Mutating a minibinder against Csm2

The target is the type III-A CRISPR-associated protein Csm2 from Sutterellaceae.

Target sequence: MANNTTSYASSALPKISLESDSSELYADTAEEAARCCRSTKCNKQAQLRRFYDELVMWHEKVFNKQTAEEQEKCFRELLPFIQMMRAKAAYAQSRDLIDQNFRDLFNNLIREVKSPKTLHAAKLFFEAFLGFEKYFESLNKRN

Starting binder: SNPPDREIERELRRLDSYFGKLLMPKKGEKPDPNFNASKFIKDLKKKVDKSKDPKIKKKFKQFEEVNRFVRKALGQ

Backbone model:
Amino acid sequence: MANNTTSYASSALPKISLESDSSELYADTAEEAARCCRSTKCNKQAQLRRFYDELVMWHEKVFNKQTAEEQEKCFRELLPFIQMMRAKAAYAQSRDLIDQNFRDLFNNLIREVKSPKTLHAAKLFFEAFLGFEKYFESLNKRN
Amino acid sequence: SNPPDREIERELRRLDSYFGKLLMPKKGEKPDPNFNASKFIKDLKKKVDKSKDPKIKKKFKQFEEVNRFVRKALGQ
Repeated sequence: MANNTTSYASSALPKISLESDSSELYADTAEEAARCCRSTKCNKQAQLRRFYDELVMWHEKVFNKQTAEEQEKCFRELLPFIQMMRAKAAYAQSRDLIDQNFRDLFNNLIREVKSPKTLHAAKLFFEAFLGFEKYFESLNKRN
Repeated sequence: SNPPDREIERELRRLDSYFGKLLMPKKGEKPDPNFNASKFIKDLKKKVDKSKDPKIKKKFKQFEEVNRFVRKALGQ
């Protein structure tokens, strides 16, 4: 009865606030998020990197603009496609490629993308997250 | 073996095909422009509610979530 509790990791997903842009976001918060998303069956690095690569693509389209005004306009035009990544994550979960923890983490991350500034913070956060995930993956190989 | 559940599974495969082409298309793939996913899901729910197969209910719920986020992204 009590042995059905893998929920500690899922119920402990950290709160993400992209507006703070604090160093803790890219360190402690990203590490805790990566710890919650450890899995032996899904959440493979190659799959998670596909979401990161798409986020980077949207980031580059926005920041290739020369002025803050142009970046803001581009961001507003691209926002529906950025938000569509939440649907792609739900679909990937339906294919058992990612688990609920990553799905919730990514959904919460993309929900917080509301401006070029938070888009940039989201990219940096996901970068840090993948670094910690790779570190945790290396620990599994040692054991 | 259960004919109503087999029909539901076929319809779930149609949803998977549609969303796969919409969200993760292979080169040159496009979703059927005449397919109304929201209506299809609404009609399918009536059949799923009568099924006792937990795998069918889980998969259906997952497609409801996919559709919800697609509509949200499109401002619906």

All structures and binding effects here are computed predictions, not measurements.

Is Phe69Trp worth making in the binder? Result: Probably not; binding is predicted to fall sharply. In the starting design, our first reference, Phe69 on helix 3 rests against target Arg86, Ala87 and Asn107. With tryptophan, no reliable binding pose emerges, perhaps because the larger ring does not fit.

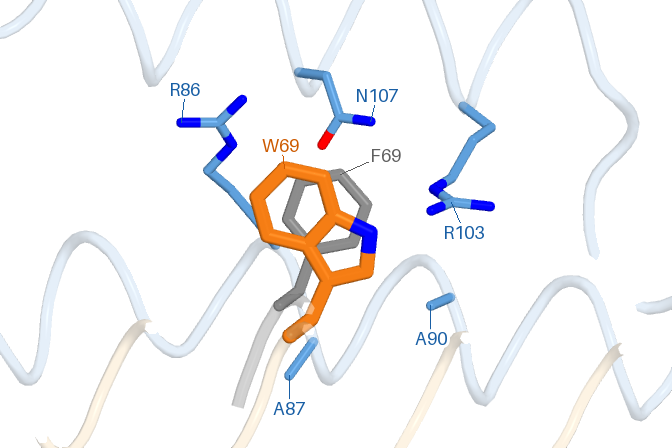
Phe69Trp near target Arg86, Ala87 and Asn107, with the old side chain gray, the new one orange and target residues blue. Each close-up shows one of several predicted models, with close polar atoms joined by dashes; the description keeps to bonds found in a majority of the models.

Rank Val70Ile against the reference: which binds more strongly? Result: The variant is predicted to be stronger. Both side chains touch target Met84 from helix 3, and isoleucine's extra carbon may fill that hydrophobic contact better. This variant becomes the reference.

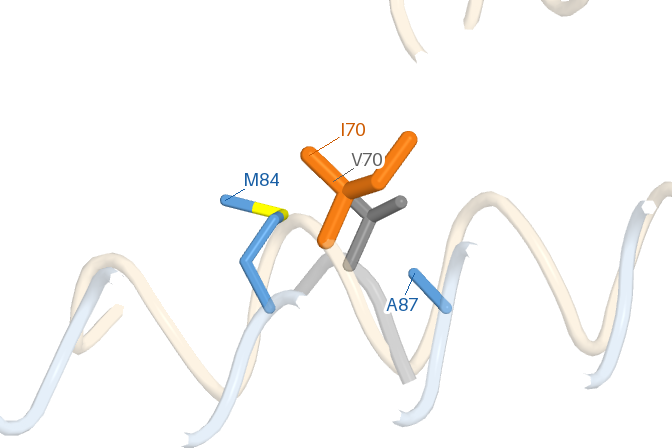
Val70Ile beside target Met84 and Ala87.

Would Gly20Val + Lys59His be a stronger or a weaker candidate? Result: Much weaker, the prediction suggests. Binder Gly20 on helix 1 makes a backbone hydrogen bond to target Tyr91, while binder Lys59 on helix 3 bonds to the backbone of target Ser94. The variant cannot be placed with confidence. Valine may crowd the tyrosine, or histidine may fall short of the serine.

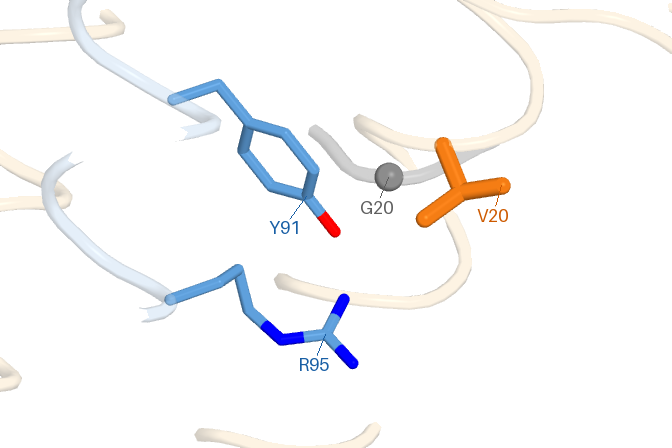
Gly20Val beside target Tyr91 and Arg95.

Is Leu23Asp + Val66Asp predicted to strengthen or weaken binding? Result: Predicted to weaken it greatly. Binder Leu23 on helix 1 contacts target Met84, Ala87, Lys88 and Tyr91, and binder Val66 on helix 3 contacts target Ala90 and Tyr91. No convincing complex remains, plausibly because burying two charges against this largely nonpolar surface is costly.

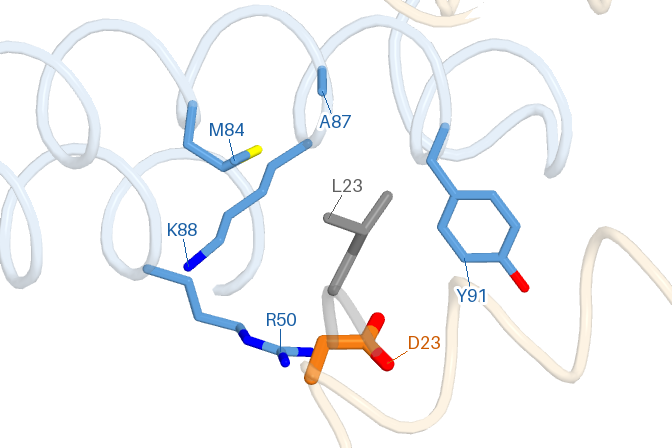
Leu23Asp, laid onto the earlier design's pose, near target Met84, Ala87, Lys88 and Tyr91.

Is binding preserved in the Val66Thr variant? Result: No, predicted binding is greatly reduced. Threonine is about the size of valine, yet the binder loses its well-defined position. The contact with target Ala90 and Tyr91 seems to need a nonpolar group, since a buried hydroxyl gives up its bonds to water.

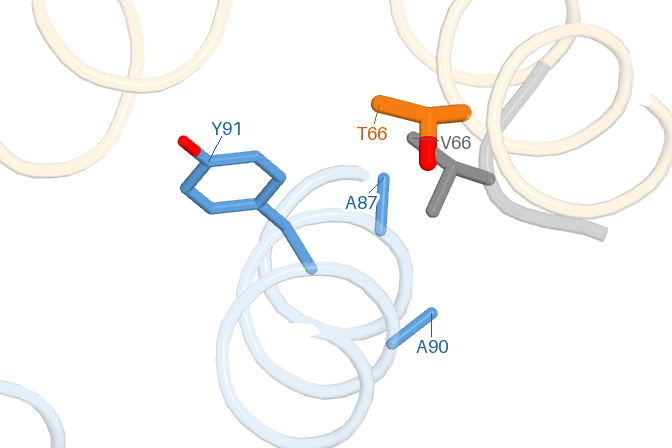
Val66Thr beside target Ala87, Ala90 and Tyr91.

Is Leu74Asp worth making? Result: Probably not; a large loss of binding is predicted. Binder Leu74, near the end of helix 3, lies against target Met84. Aspartate gives no dependable pose, probably because a short, charged side chain is a poor partner for methionine.

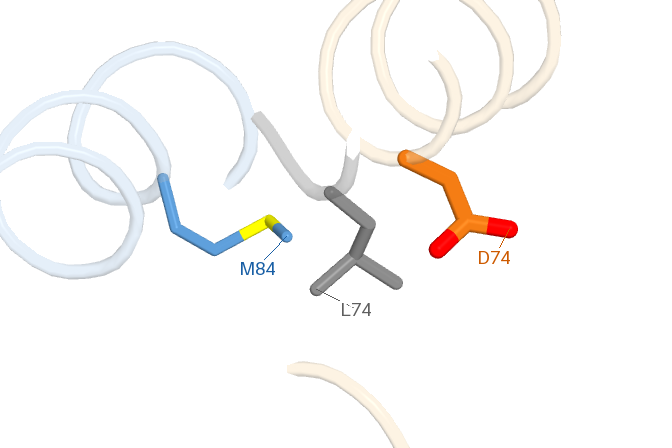
Leu74Asp beside target Met84.

Rank Ile70Phe against the reference: which binds more strongly? Result: The reference, by a wide predicted margin. Phenylalanine still touches target Met84, so the contacts alone do not explain the loss. The site may have room for a little more than valine, but not for a rigid ring.

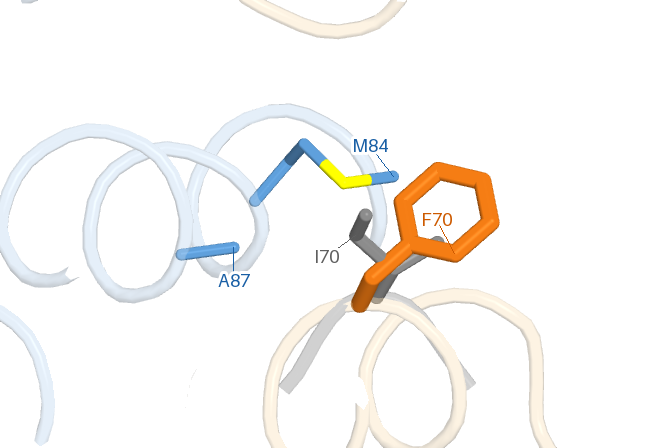
Ile70Phe beside target Met84 and Ala87.

Would Met24Phe be a stronger or a weaker candidate? Result: Stronger, as modelled. In the reference, this binder loop residue touches only target Tyr91, whereas phenylalanine reaches target Lys88 too. Its ring may offer a broader surface to the tyrosine and to the lysine's hydrocarbon stem. The mutation joins Val70Ile in the reference.

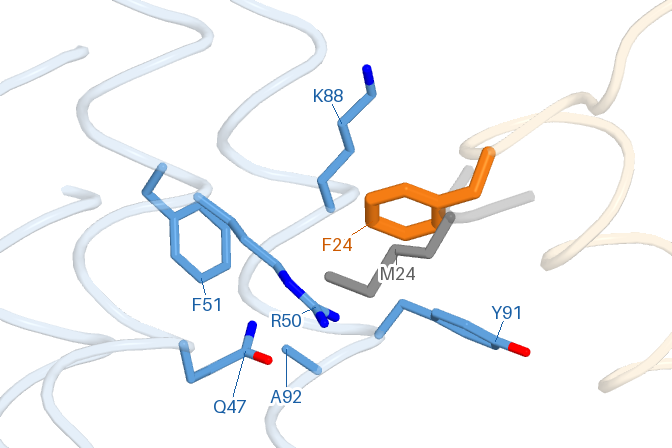
Met24Phe near target Lys88, Tyr91 and Ala92.

Is Arg68Glu predicted to strengthen or weaken binding? Result: Predicted to weaken it. Neither side chain at this helix 3 position keeps a contact with the target. Elsewhere, binder Phe69 gains a contact with target Ala90, and binder Lys72 no longer sits near the like charge of target Arg86. Both changes look helpful, so the loss goes unexplained.

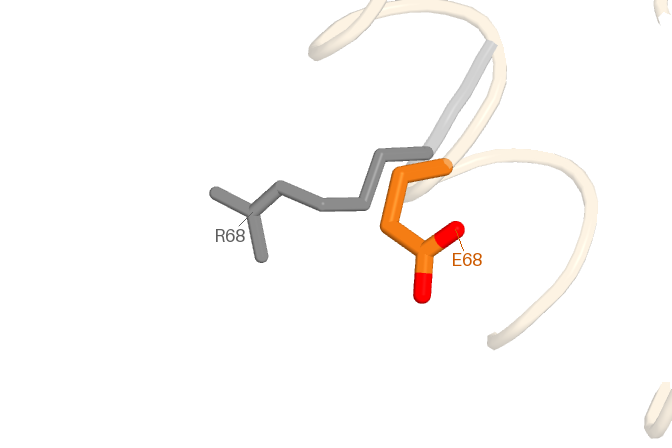
Arg68Glu, with no target residue close enough to draw.

Is binding preserved in the Ala73Met variant? Result: No, it is expected to drop steeply. Binder Ala73 on helix 3 fits against target Gln83 and Met84. Methionine leaves the binder's placement uncertain, suggesting too little room for a long side chain.

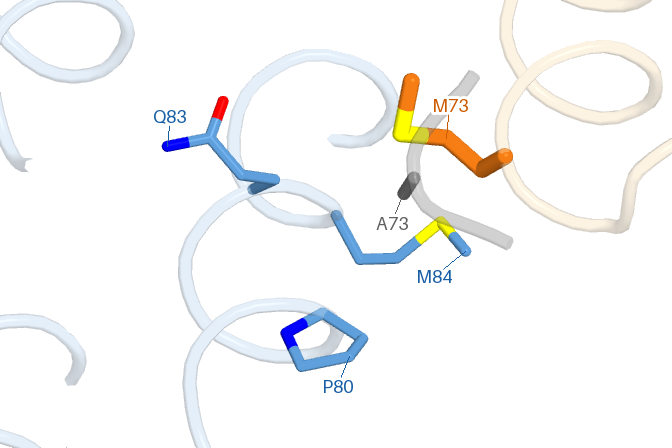
Ala73Met beside target Pro80, Gln83 and Met84.

Is Phe69Tyr + Leu74Tyr worth making? Result: Probably not; predicted binding is far weaker. Binder Tyr69 keeps the contacts with target Arg86, Ala87 and Asn107 and adds a hydrogen bond to that asparagine, while binder Tyr74 still meets target Met84. These contacts do not explain the loss, and neither mutation can be blamed alone.

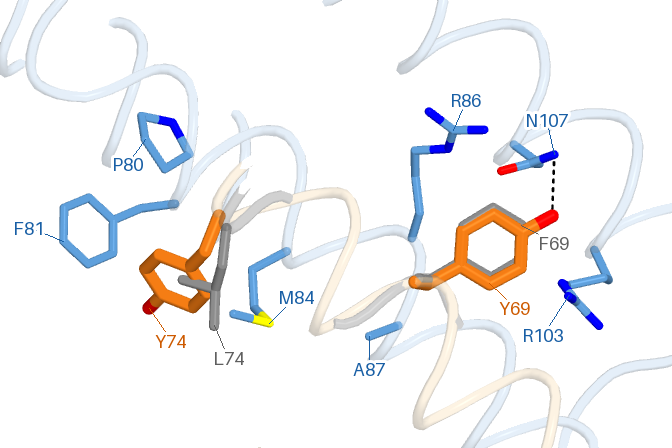
Phe69Tyr + Leu74Tyr near target Met84, Arg86, Ala87 and Asn107.

Rank Asp16Tyr + Leu23Phe against the reference: which binds more strongly? Result: The reference is predicted to be far stronger. Binder Asp16 on helix 1 holds target Tyr91 through packing and hydrogen bonds, and binder Leu23 touches the same tyrosine. The variant finds no clear pose. Either new ring could crowd this patch, and losing the aspartate's hydrogen bonding may also matter.

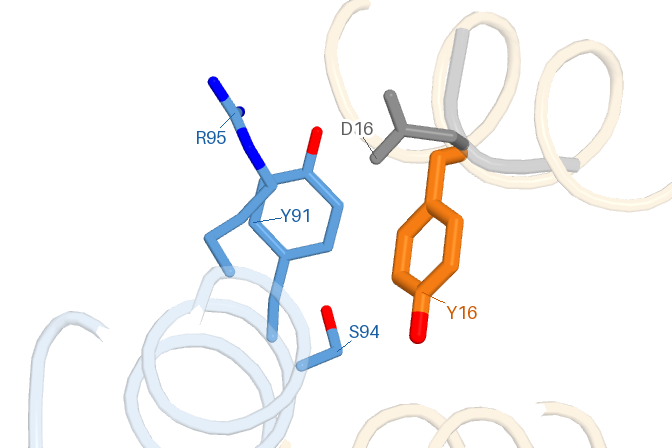
Asp16Tyr, laid onto the earlier design's pose, near target Tyr91, Ser94 and Arg95.

Would Leu23Val be a stronger or a weaker candidate? Result: Far weaker, by prediction. Leucine spans target Met84, Ala87, Lys88 and Tyr91, whereas valine yields no trustworthy complex. Being hydrophobic seems insufficient here: valine is shorter and less suited to a helix.

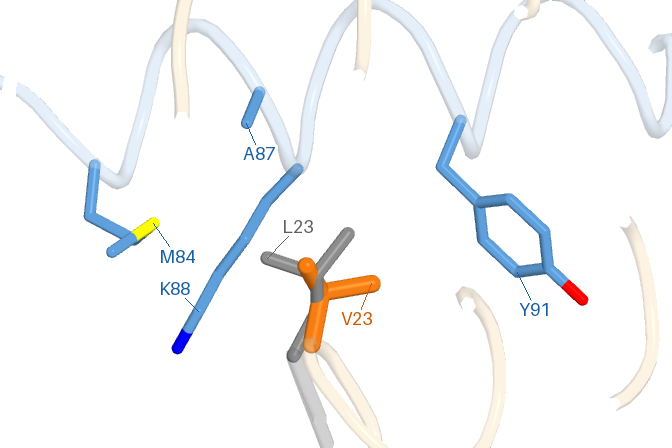
Leu23Val beside target Met84, Ala87, Lys88 and Tyr91.

Is Lys27Asp + Phe69Glu predicted to strengthen or weaken binding? Result: Predicted to strengthen it. Binder loop position 27 has no lasting target contact before or after. Binder Glu69 gives up the contact with target Asn107, still lies against target Arg86 and Ala87, and forms salt bridges with target Arg86 and Arg103. Charge pairing is a plausible cause, although neither mutation is tested alone. Both enter the reference.

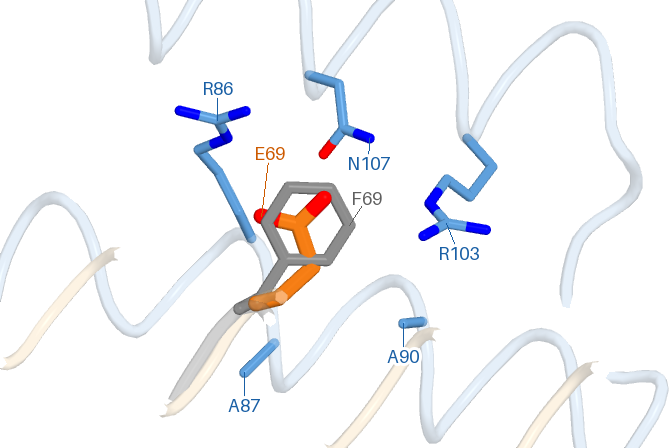
Phe69Glu near target Arg86, Ala87 and Arg103.

Is binding preserved in the Glu69Tyr variant? Result: No, computed binding falls a long way. Tyrosine touches target Asn107 and hydrogen-bonds to it, but loses both salt bridges. This supports the idea that the target's two arginines prefer an acidic partner to an aromatic one.

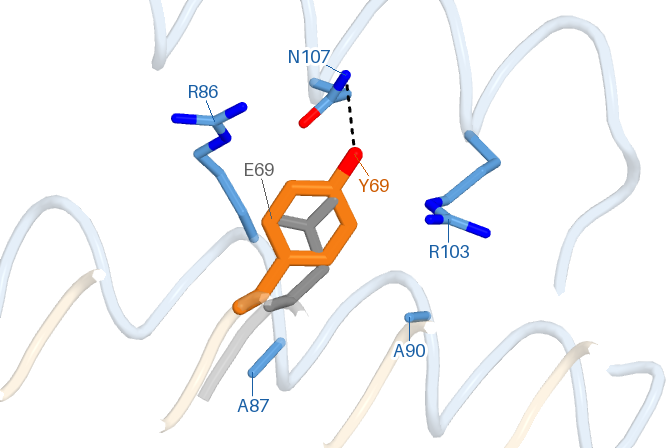
Glu69Tyr near target Arg86, Arg103 and Asn107.

Is Pro3Glu worth making? Result: Not for binding; essentially no change is expected. This position at the start of the binder's helix 1 makes no consistent target contact with either side chain. The reference keeps proline.

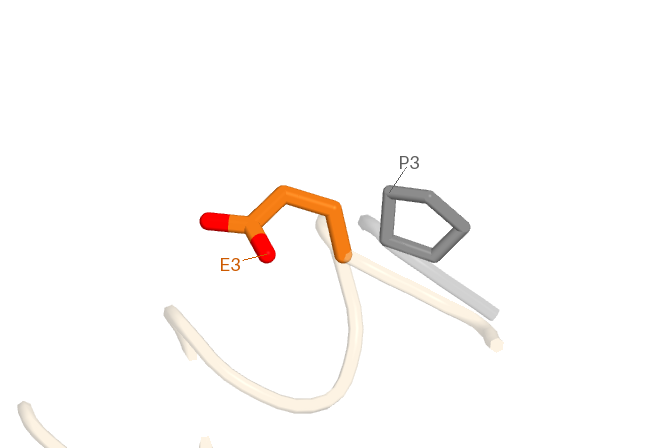
Pro3Glu, with no target residue near enough to show.

Rank Asp16Pro against the reference: which binds more strongly? Result: The reference is predicted to bind much more strongly. Proline loses the packing and hydrogen bonds with target Tyr91, the pose shifts, and binder Glu69 loses its salt bridge to target Arg103. Proline has no polar side chain and may also distort helix 1.

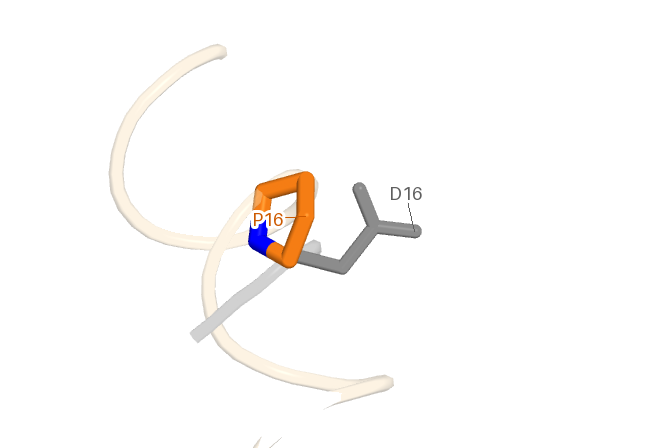
Asp16Pro, with the old binder laid onto the new pose and no target residue close enough to draw.

The best design carries Met24Phe + Lys27Asp + Phe69Glu + Val70Ile. It is predicted to bind far better than the starting design, with a confidently modelled interface.

Final binder: SNPPDREIERELRRLDSYFGKLLFPKDGEKPDPNFNASKFIKDLKKKVDKSKDPKIKKKFKQFEEVNREIRKALGQ

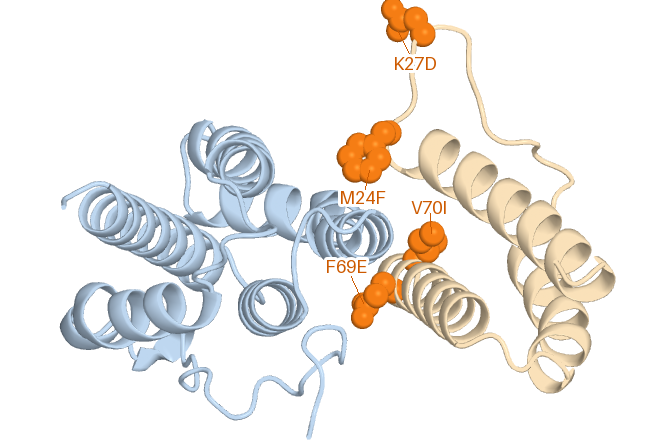
The final complex, with the target pale blue, the binder pale orange and side chains that differ from the start as orange spheres.

The predictions favor a binder that fits closely around target Tyr91 and Met84. Around the tyrosine, they favor hydrogen-bonding Asp16, nonpolar Leu23 and Val66, and aromatic Phe24 on the binder. Around the methionine, they favor aliphatic Ile70 and Leu74 and a small Ala73. Target Arg86 and Arg103 appear best matched by an acidic side chain at binder position 69.

On the binder, the predictions argue against polar or charged residues at the hydrophobic contacts, a shorter side chain at 23, extra bulk at 73, phenylalanine at 70, tryptophan or tyrosine at 69, proline at 16 and glutamate at 68. They also favor keeping binder Gly20 and Lys59, though those two are only tested together.